Designing a minibinder against the Ras-GEF domain of LTE1

The target is the Ras-GEF domain of LTE1, a guanine nucleotide exchange factor from the yeast Kluyveromyces lactis.

Target sequence: DSKSVANQLTLIEKEILSEVDWKDLLDLTMSEQLPQFTSWLQLLVQNENLSGIDLAIARFNLTVDWIISEIVMTQDIRLRRNTIQRFIHIAEHCKELQNYNTLMEIILALNSIVVQKFTETWRLVEPGDLLTWETLKAIPSLEKNYSNIRQLIDEVEPLSGCIPFIVVYLSDLSLNIEKRTWIVHDEVLNYNKFQTNVQIVKNFVQKMQWSKFYNIDIDHELLSKCVYITSLSHDEINSIS

The site combines helices and loops. The target's helices supply nonpolar side chains (Trp22, Leu26, Phe194, Val198, Val201, Val205) along with Lys23, Tyr191, Lys193, Asn197 and Lys202. Its loops add Thr181, Trp182, Asp186, Glu187, Leu189 and Asn190.

The starting design is a helical minibinder of 63 residues: MTYKEELEERREIIEELIVLAALLYKKAEDEDDKIEIYIYYLELVQAYVEVEEAIEEEEEAEQ

Predicted complex (target, then binder):
């Protein structure tokens, strides 16, 4: 069921997060865009030396593509509607778990142009689930620099389990790198730039530590299905839509 | 003092601060302290790169 899937996805996110070194967040100038991977197993076999942060980004992108692919490949309109409703339920459970990374993966997939084009399918979504979706899709608003998702993260109680949305932290660090290193006639180091970076990283590390407090039982069969996801290539997705 | 000489003095100061930051990082036991020192170290390294580039530009102008 959807709660069980949300639980297993949260365990996966926790394990991937444990491989992230906060120092890697600060190596933004050396980042290269990762290619699309369409299979988690292929990714792991072919990229044994991928850094923890790059692994997390690759998983994020693959998961978004996986969700899109599950919906796009479902030809029967009623089964497709059921698949969308199932992902809405999973997203709702992720929000309750404070697993904001998986929550955002689902929201991005459902908001994609390809999925939104299935207007006849969306018309069949049950009213209760559509209301839930309207609430959830407001969360990643870019308004006021992601203020909605930042507020949810700031309201996480200590010791209550959390998977932070990594992209917000990377975005903040990327924007801050453009600030000048020196100010005042090139003689004074920019303390504001330093202080901003420190606060971003400290916040991320704090939330990462809270991921240790999840109390979720492993369902080995379901976990395996959630780990070894695959997707269509972007070309395949675009040709069907 | 020439602009190039000012840059060279600035470089020397940054080099000393980089060494001190690296030593402080190795001695730090608290993760919050490590984060602060490491980010300061990276800013110093970036400042060093900027000063090196400025010195190279001055040397090319002198040829």
């Amino acid at each position: 069921d959807s709660k069980s899937v949300a639980n297993q996805l949260t365990l996966i996110e926790k394990e991937i997060l444990s491989e992230v070194d906060w120092k890697d967040l600060l190596d933004l100038t050396m980042s290269e865009q990762l290619p699309q991977f369409t299979s988690w197993l292929q990714l792991l076999v072919q990229n044994e030396n991928l850094s923890g942060i790059d692994l997390a980004i690759a998983r994020f992108n693959l998961t978004v593509d996986w969700i899109i692919s599950e919906i796009v490949m479902t030809q029967d309109i009623r089964l497709r509607r059921n698949t969308i409703q199932r992902f809405i339920h999973i997203a709702e459970h992720c929000k309750e778990l404070q697993n904001y990374n998986t929550l955002m993966e689902i929201i991005l997939a459902l908001n994609s142009i390809v999925v939104q084009k299935f207007t006849e399918t969306w018309r069949l979504v049950e009213p209760g689930d559509l209301l839930t979706w309207e609430t959830l899709k407001a969360i990643p608003s870019l308004e006021k620099n992601y203020s909605n998702i930042r507020q949810l993260i700031d309201e996480v109680e200590p010791l209550s389990g959390c998977i932070p949305f990594i992209v917000v932290y990377l975005s903040d660090l990327s924007l801050n790198i453009e600030k000048r290193t020196w100010i005042v006639h090139d003689e004074v180091l920019n303390y504001n730039k330093f202080q901003t970076n420190v606060q971003i990283v400290k916040n991320f590390v704090q939330k990462m530590q809270w991921s240790k407090f999840y109390n979720i039982d492993i369902d080995h069969e379901l976990l395996s299905k959630c780990v070894y996801i695959t997707s269509l290539s972007h070309d395949e997705i675009n040709s069907i839509s | 003092m020439t602009y190039k000489e000012e840059l060279e003095e600035r470089r020397e100061i940054i080099e000393e601060l980089i060494v001190l930051a690296a030593l402080l990082y190795k001695k730090a036991e608290d993760e919050d302290d490590k984060i602060e020192i490491y980010i300061y170290y990276l800013e110093l390294v970036q400042a060093y790169v900027e000063v090196e580039e400025a010195i190279e530009e001055e040397e090319e102008a002198e040829q």

All structures and binding outcomes here are computer predictions, not measurements. Each step modifies the current lead, meaning the best design so far, and is judged against it.

1. E36T, in binder helix 2, is predicted to be neutral. A long, negatively charged side chain gives way to a short, uncharged one. Neither version can be placed reliably on the target, so there are no contacts to interpret. The starting design remains the current lead.

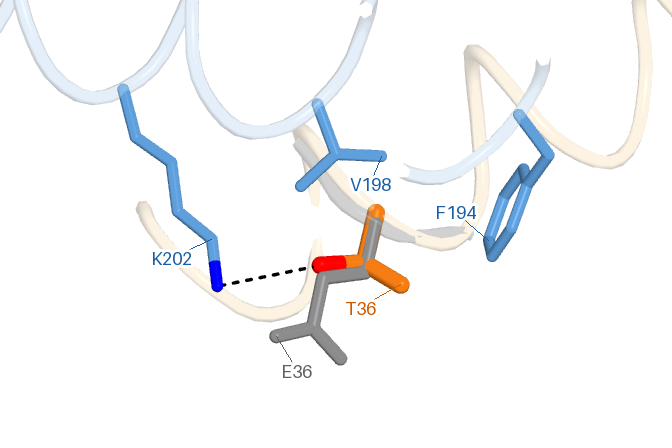
E36T is shown near target Phe194, Val198 and Lys202, with the old side chain in gray, the new one in orange and target residues in blue. Here and below, any dashes link polar atoms that lie close in one sampled model; a bond that most other predictions lack is treated as absent in the text.

2. I35V+Y38F is computed to be unfavorable. Both substitutions trim helix 2, shortening a branched side chain and removing a ring hydroxyl. The binding mode is still uncertain, and their effects cannot be separated. Neither is kept.

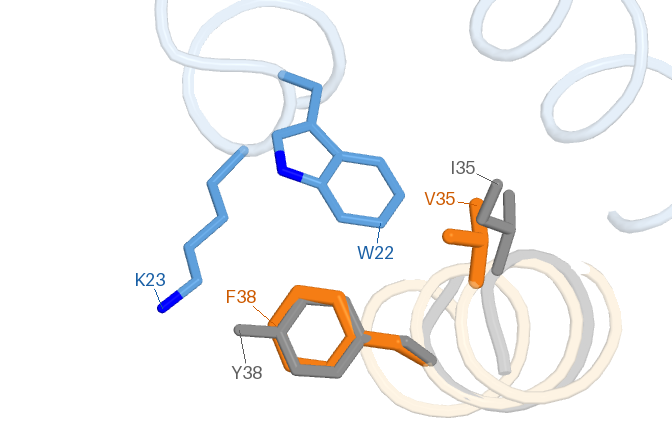
I35V+Y38F is shown near target Trp22 and Lys23, with the old binder laid onto the new pose.

3. R10H+E31Y is disfavored by the calculation. Helix 1 trades a positive charge for a mostly neutral ring, and helix 2 trades a negative charge for an aromatic group. With no dependable model of either complex, the cause is unclear, and the starting design stays.

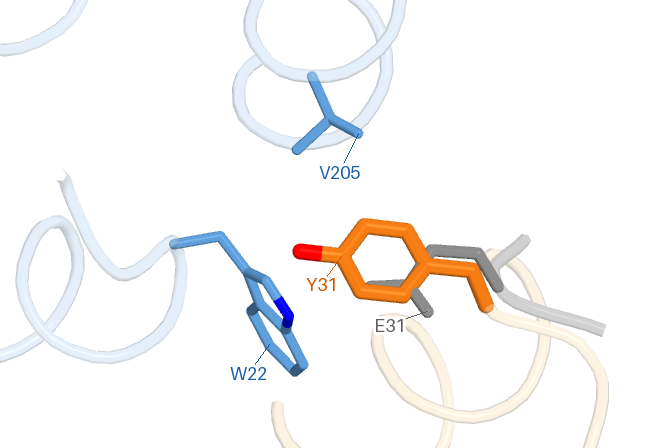
E31Y is shown with target Trp22 and Val205.

4. With Y40M, in helix 2, the modelled interface improves slightly. The binder now takes up a well-defined position, with its Met40 resting against target Phe194. A flexible, nonpolar methionine may fit against that ring more easily than a rigid tyrosine. This variant becomes the current lead.

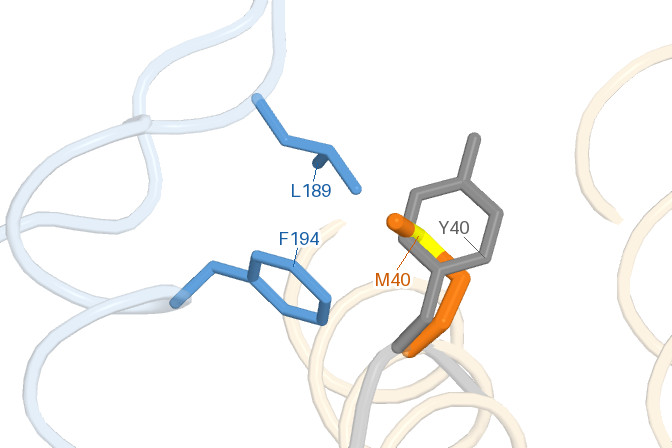
Y40M is shown beside target Leu189 and Phe194.

5. L44W, also in helix 2, leaves the prediction essentially unchanged. Binder Leu44 only grazes target Leu189, whereas tryptophan packs against it. Binder Arg10 reaches target His185, and binder Glu43 gains packing and a hydrogen bond with target Trp182 but stops packing against Phe194. Gains and losses may cancel, and leucine stays.

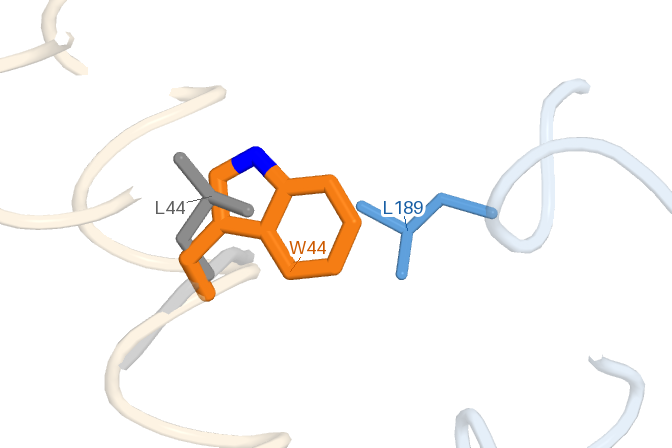
L44W is shown next to target Leu189.

6. I14Y, in helix 1, is computed to be neutral. Binder Ile14 has no consistent partner at this stage, while tyrosine lies against target Trp182. Binder Glu43 also meets target Thr181. Target Glu187 forms a salt bridge with binder Arg10 but comes close to binder Glu6, and repulsion between the glutamates may offset the gains. The substitution is dropped.

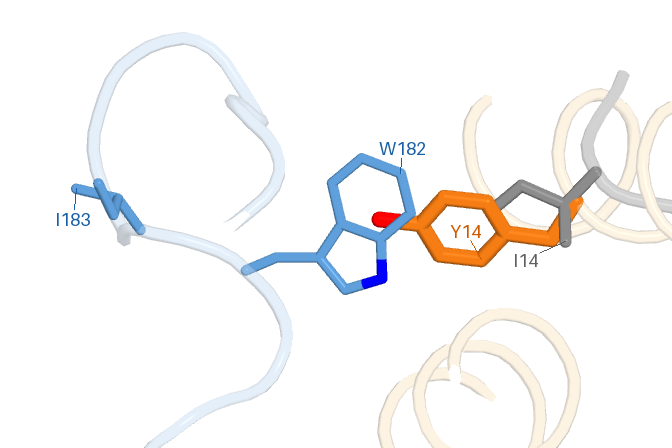
I14Y is shown with target Trp182 and Ile183.

7. L42W is neither favored nor disfavored by the calculation. On helix 2, tryptophan preserves leucine's contact with target Leu26 and extends to Ile177. Binder Glu43 gains a hydrogen bond to target Asn197, while binder Glu36 loses its packing against target Val198. There seems to be room for extra bulk but no net reward, so Leu42 stays.

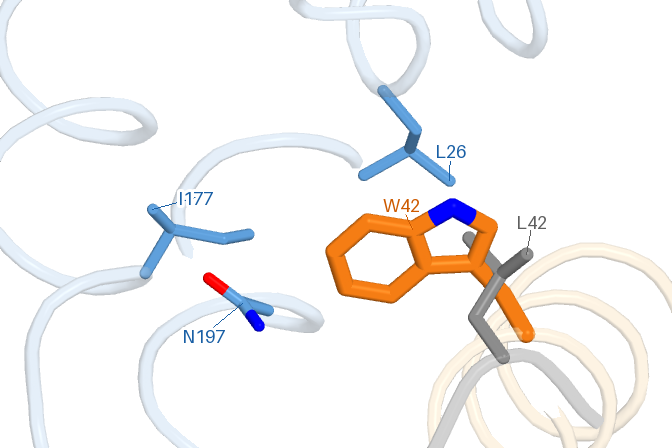
L42W is shown among target Leu26, Ile177 and Asn197.

8. Y38E is predicted to be strongly deleterious. In the current lead, Tyr38 of helix 2 lies against target Trp22, Lys23 and Leu26. With glutamate there, the binder can no longer be placed with confidence. A carboxylate is probably a poor replacement for a broad ring on this largely nonpolar patch. Tyrosine is retained.

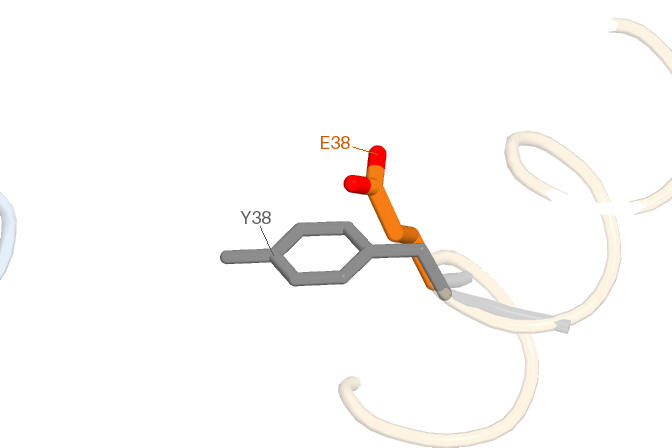
Y38E is shown with the old binder laid onto the new pose and no target residue near enough to draw.

9. E6R, in helix 1, is predicted to be beneficial. Binder Glu6 makes no lasting contact, and arginine only brushes target Glu187, while binder Glu50 gains packing against target Trp182. Since the direct contact is so light, a plausible explanation is that positive charge suits the approach to the target's acidic Asp186 and Glu187. E6R joins Y40M in the current lead.

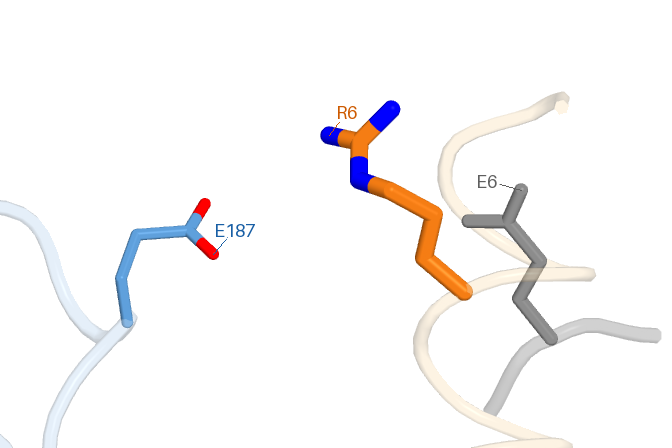
E6R is shown near target Glu187.

10. With E50H, in helix 2, the modelled interface deteriorates. Binder Glu50 hydrogen-bonds to target Thr181 and leans on Trp182, and histidine maintains neither contact. Binder Arg10 and Ile14 also lose their packing against target Trp182, as does binder Ile35 against Val205. New contacts, such as binder Met40 with target Leu189, apparently fail to compensate. The glutamate may help position the binder on the loop, and it stays.

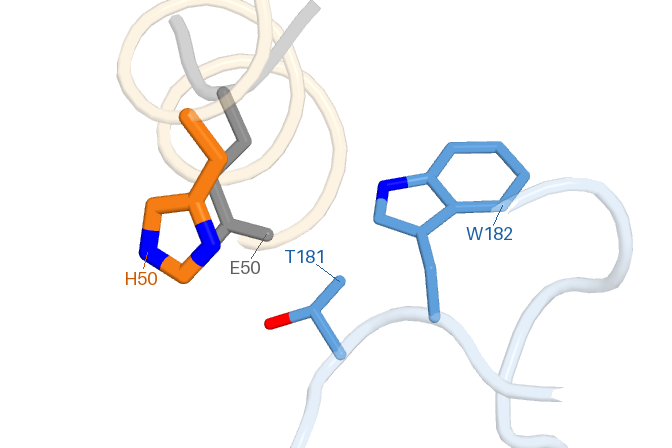
E50H is shown with target Thr181 and Trp182.

11. E43S is predicted to be neutral. Glu43, in binder helix 2, packs against target Phe194 and hydrogen-bonds to its backbone, whereas serine hardly reaches that residue. The glutamate's contacts thus seem to bring little net benefit, perhaps because partly burying a charge costs about as much as they return. The current lead is unchanged.

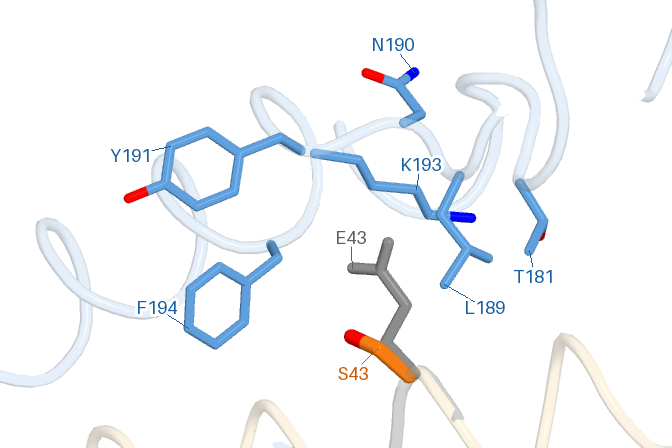
E43S is shown among target residues including Leu189, Lys193 and Phe194.

12. I14L+Y38D is computed to be unfavorable. On helix 1, leucine keeps isoleucine's contact with target Trp182. On helix 2, aspartate still meets target Trp22 but gives up Lys23 and Leu26. The binder shifts: its Arg6 and Arg10 form salt bridges with target Asp186, while the losses include the hydrogen bond from its Glu31 to target Trp22. Step 8 makes Y38D the likelier cause, although this pair does not isolate it. Neither substitution is kept.

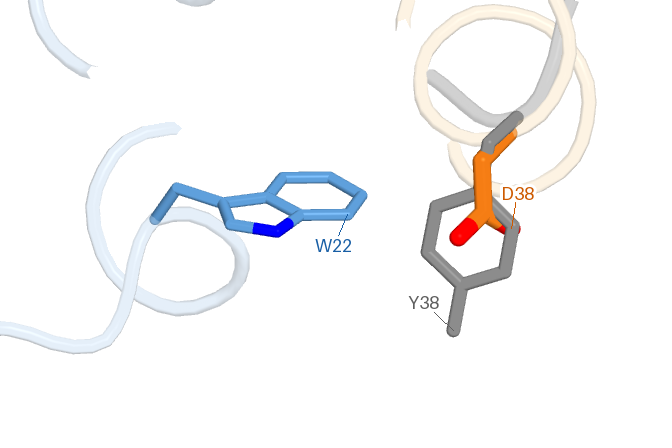
Y38D is shown beside target Trp22, with the old binder laid onto the new pose.

13. I39A, in helix 2, makes little difference to predicted binding. Binder Ile39 contacts target Leu26, Phe194, Asn197, Val198 and Val201, and alanine keeps only Leu26 and Phe194. The salt bridge from binder Glu36 to target Lys202 also disappears. New packing may compensate, as binder Tyr25 and Lys34 meet target Trp22 and binder Ile35 exchanges target Val205 for Val198. A well-connected side chain can therefore be replaceable, though the current lead keeps Ile39.

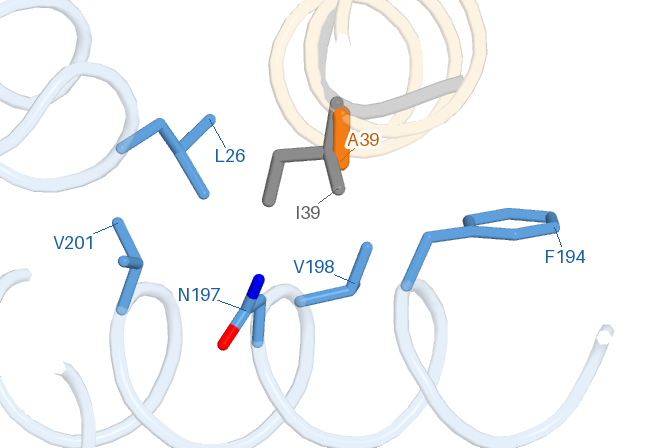
I39A is shown among target Leu26, Phe194, Asn197, Val198 and Val201.

14. I35Y is heavily disfavored by the calculation. Ile35 of binder helix 2 nestles among target Trp22, Val201, Lys202 and Val205, while the tyrosine variant has no reliable binding mode. The long, hydroxyl-tipped ring is probably too large for a space that suits a compact aliphatic group. Isoleucine stays.

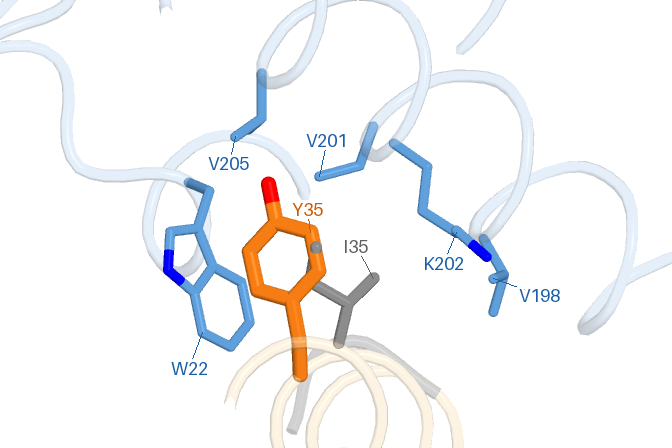
I35Y is shown with target Trp22, Val198, Val201, Lys202 and Val205.

15. With E31F+A47V, both in helix 2, the modelled interface deteriorates sharply. In the current lead, binder Glu31 hydrogen-bonds to target Trp22 and binder Ala47 sits against target Trp182. The variant's placement is uncertain. Phenylalanine lacks glutamate's hydrogen-bonding group, and valine may crowd Trp182, so either or both could be responsible. The pair is discarded.

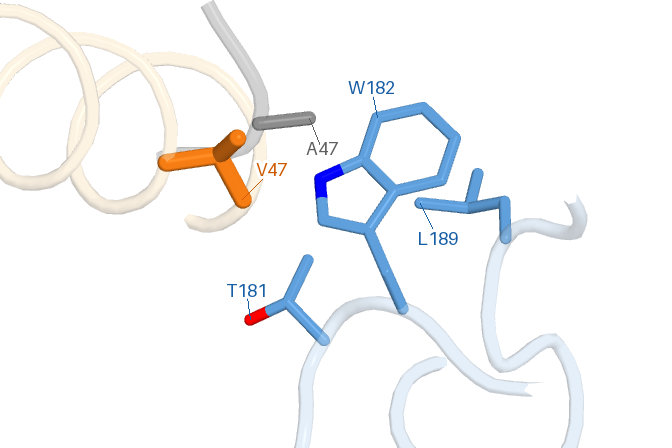
A47V is shown near target Thr181, Trp182 and Leu189.

16. E43F+E60A, both in helix 2, is computed to be strongly favorable. Binder Phe43 gives up glutamate's hydrogen bond to the backbone of target Phe194, but still packs against that residue and adds Thr181, Leu189, Asn190 and Lys193. Binder Arg10 also gains packing against target Glu187. Binder position 60 has no persistent contact before or after. The ring filling a recess that glutamate and serine leave open is the likeliest explanation, but neither substitution is tested alone. Both are carried forward.

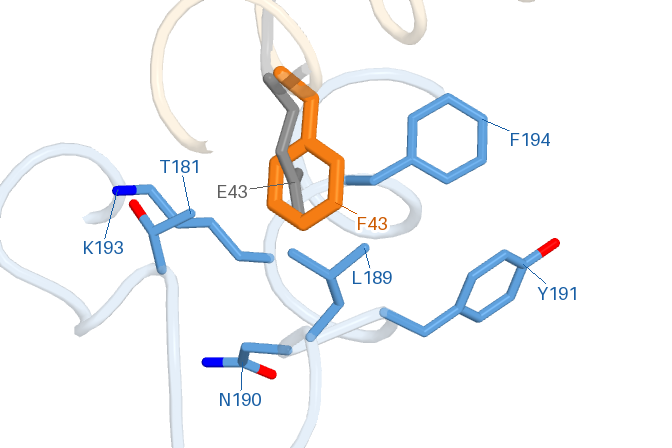
E43F is shown among target Thr181, Leu189, Asn190, Tyr191, Lys193 and Phe194.

The best design overall carries E6R+Y40M+E43F+E60A. Its interface is modelled with confidence, and its predicted binding is far better than that of the starting design.

Final sequence: MTYKERLEERREIIEELIVLAALLYKKAEDEDDKIEIYIMYLFLVQAYVEVEEAIEEEEAAEQ

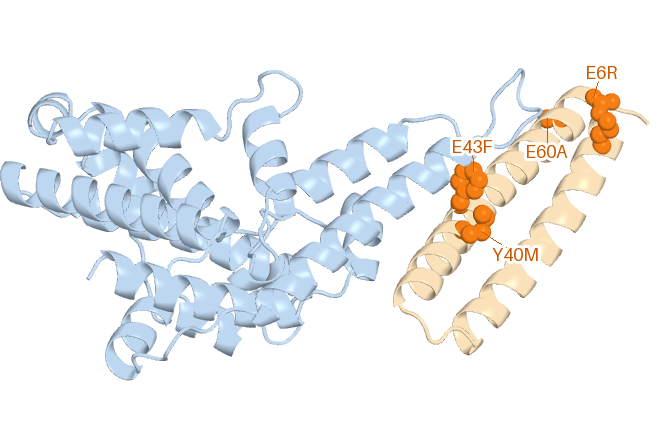
The whole final complex is shown with the target in pale blue, the binder in pale orange and the side chains that differ from the start as orange spheres.

For this target, the predictions favor a binder that lays a nonpolar face of helix 2 across the site. They prefer a compact isoleucine at binder position 35, among target Trp22, Val201 and Val205, and tyrosine at 38, against target Trp22, Lys23 and Leu26. Phenylalanine at 43 appears to suit the space between target Thr181, Leu189 and Phe194, though it is seen only together with E60A. Methionine at 40 is slightly preferred to tyrosine. Binder positions 14, 39, 42 and 44 are more tolerant of changes in size.

Around this core, the predictions favor complementary polar groups. Binder Arg6 and Arg10 face the target's acidic loop, and binder Glu50 hydrogen-bonds to target Thr181. The final model also pairs binder Glu31 with target Trp22 and binder Glu36 with target Lys202, although their individual value is not established. Target Trp182 is surrounded by binder Arg10, Ile14, Ala47, Glu50 and Val51.

The calculations argue against an acidic residue at binder position 38, a bulky tyrosine at 35, histidine at 50, and phenylalanine at 31 combined with valine at 47. Larger rings at 14, 42 or 44 add contacts without any predicted gain in binding.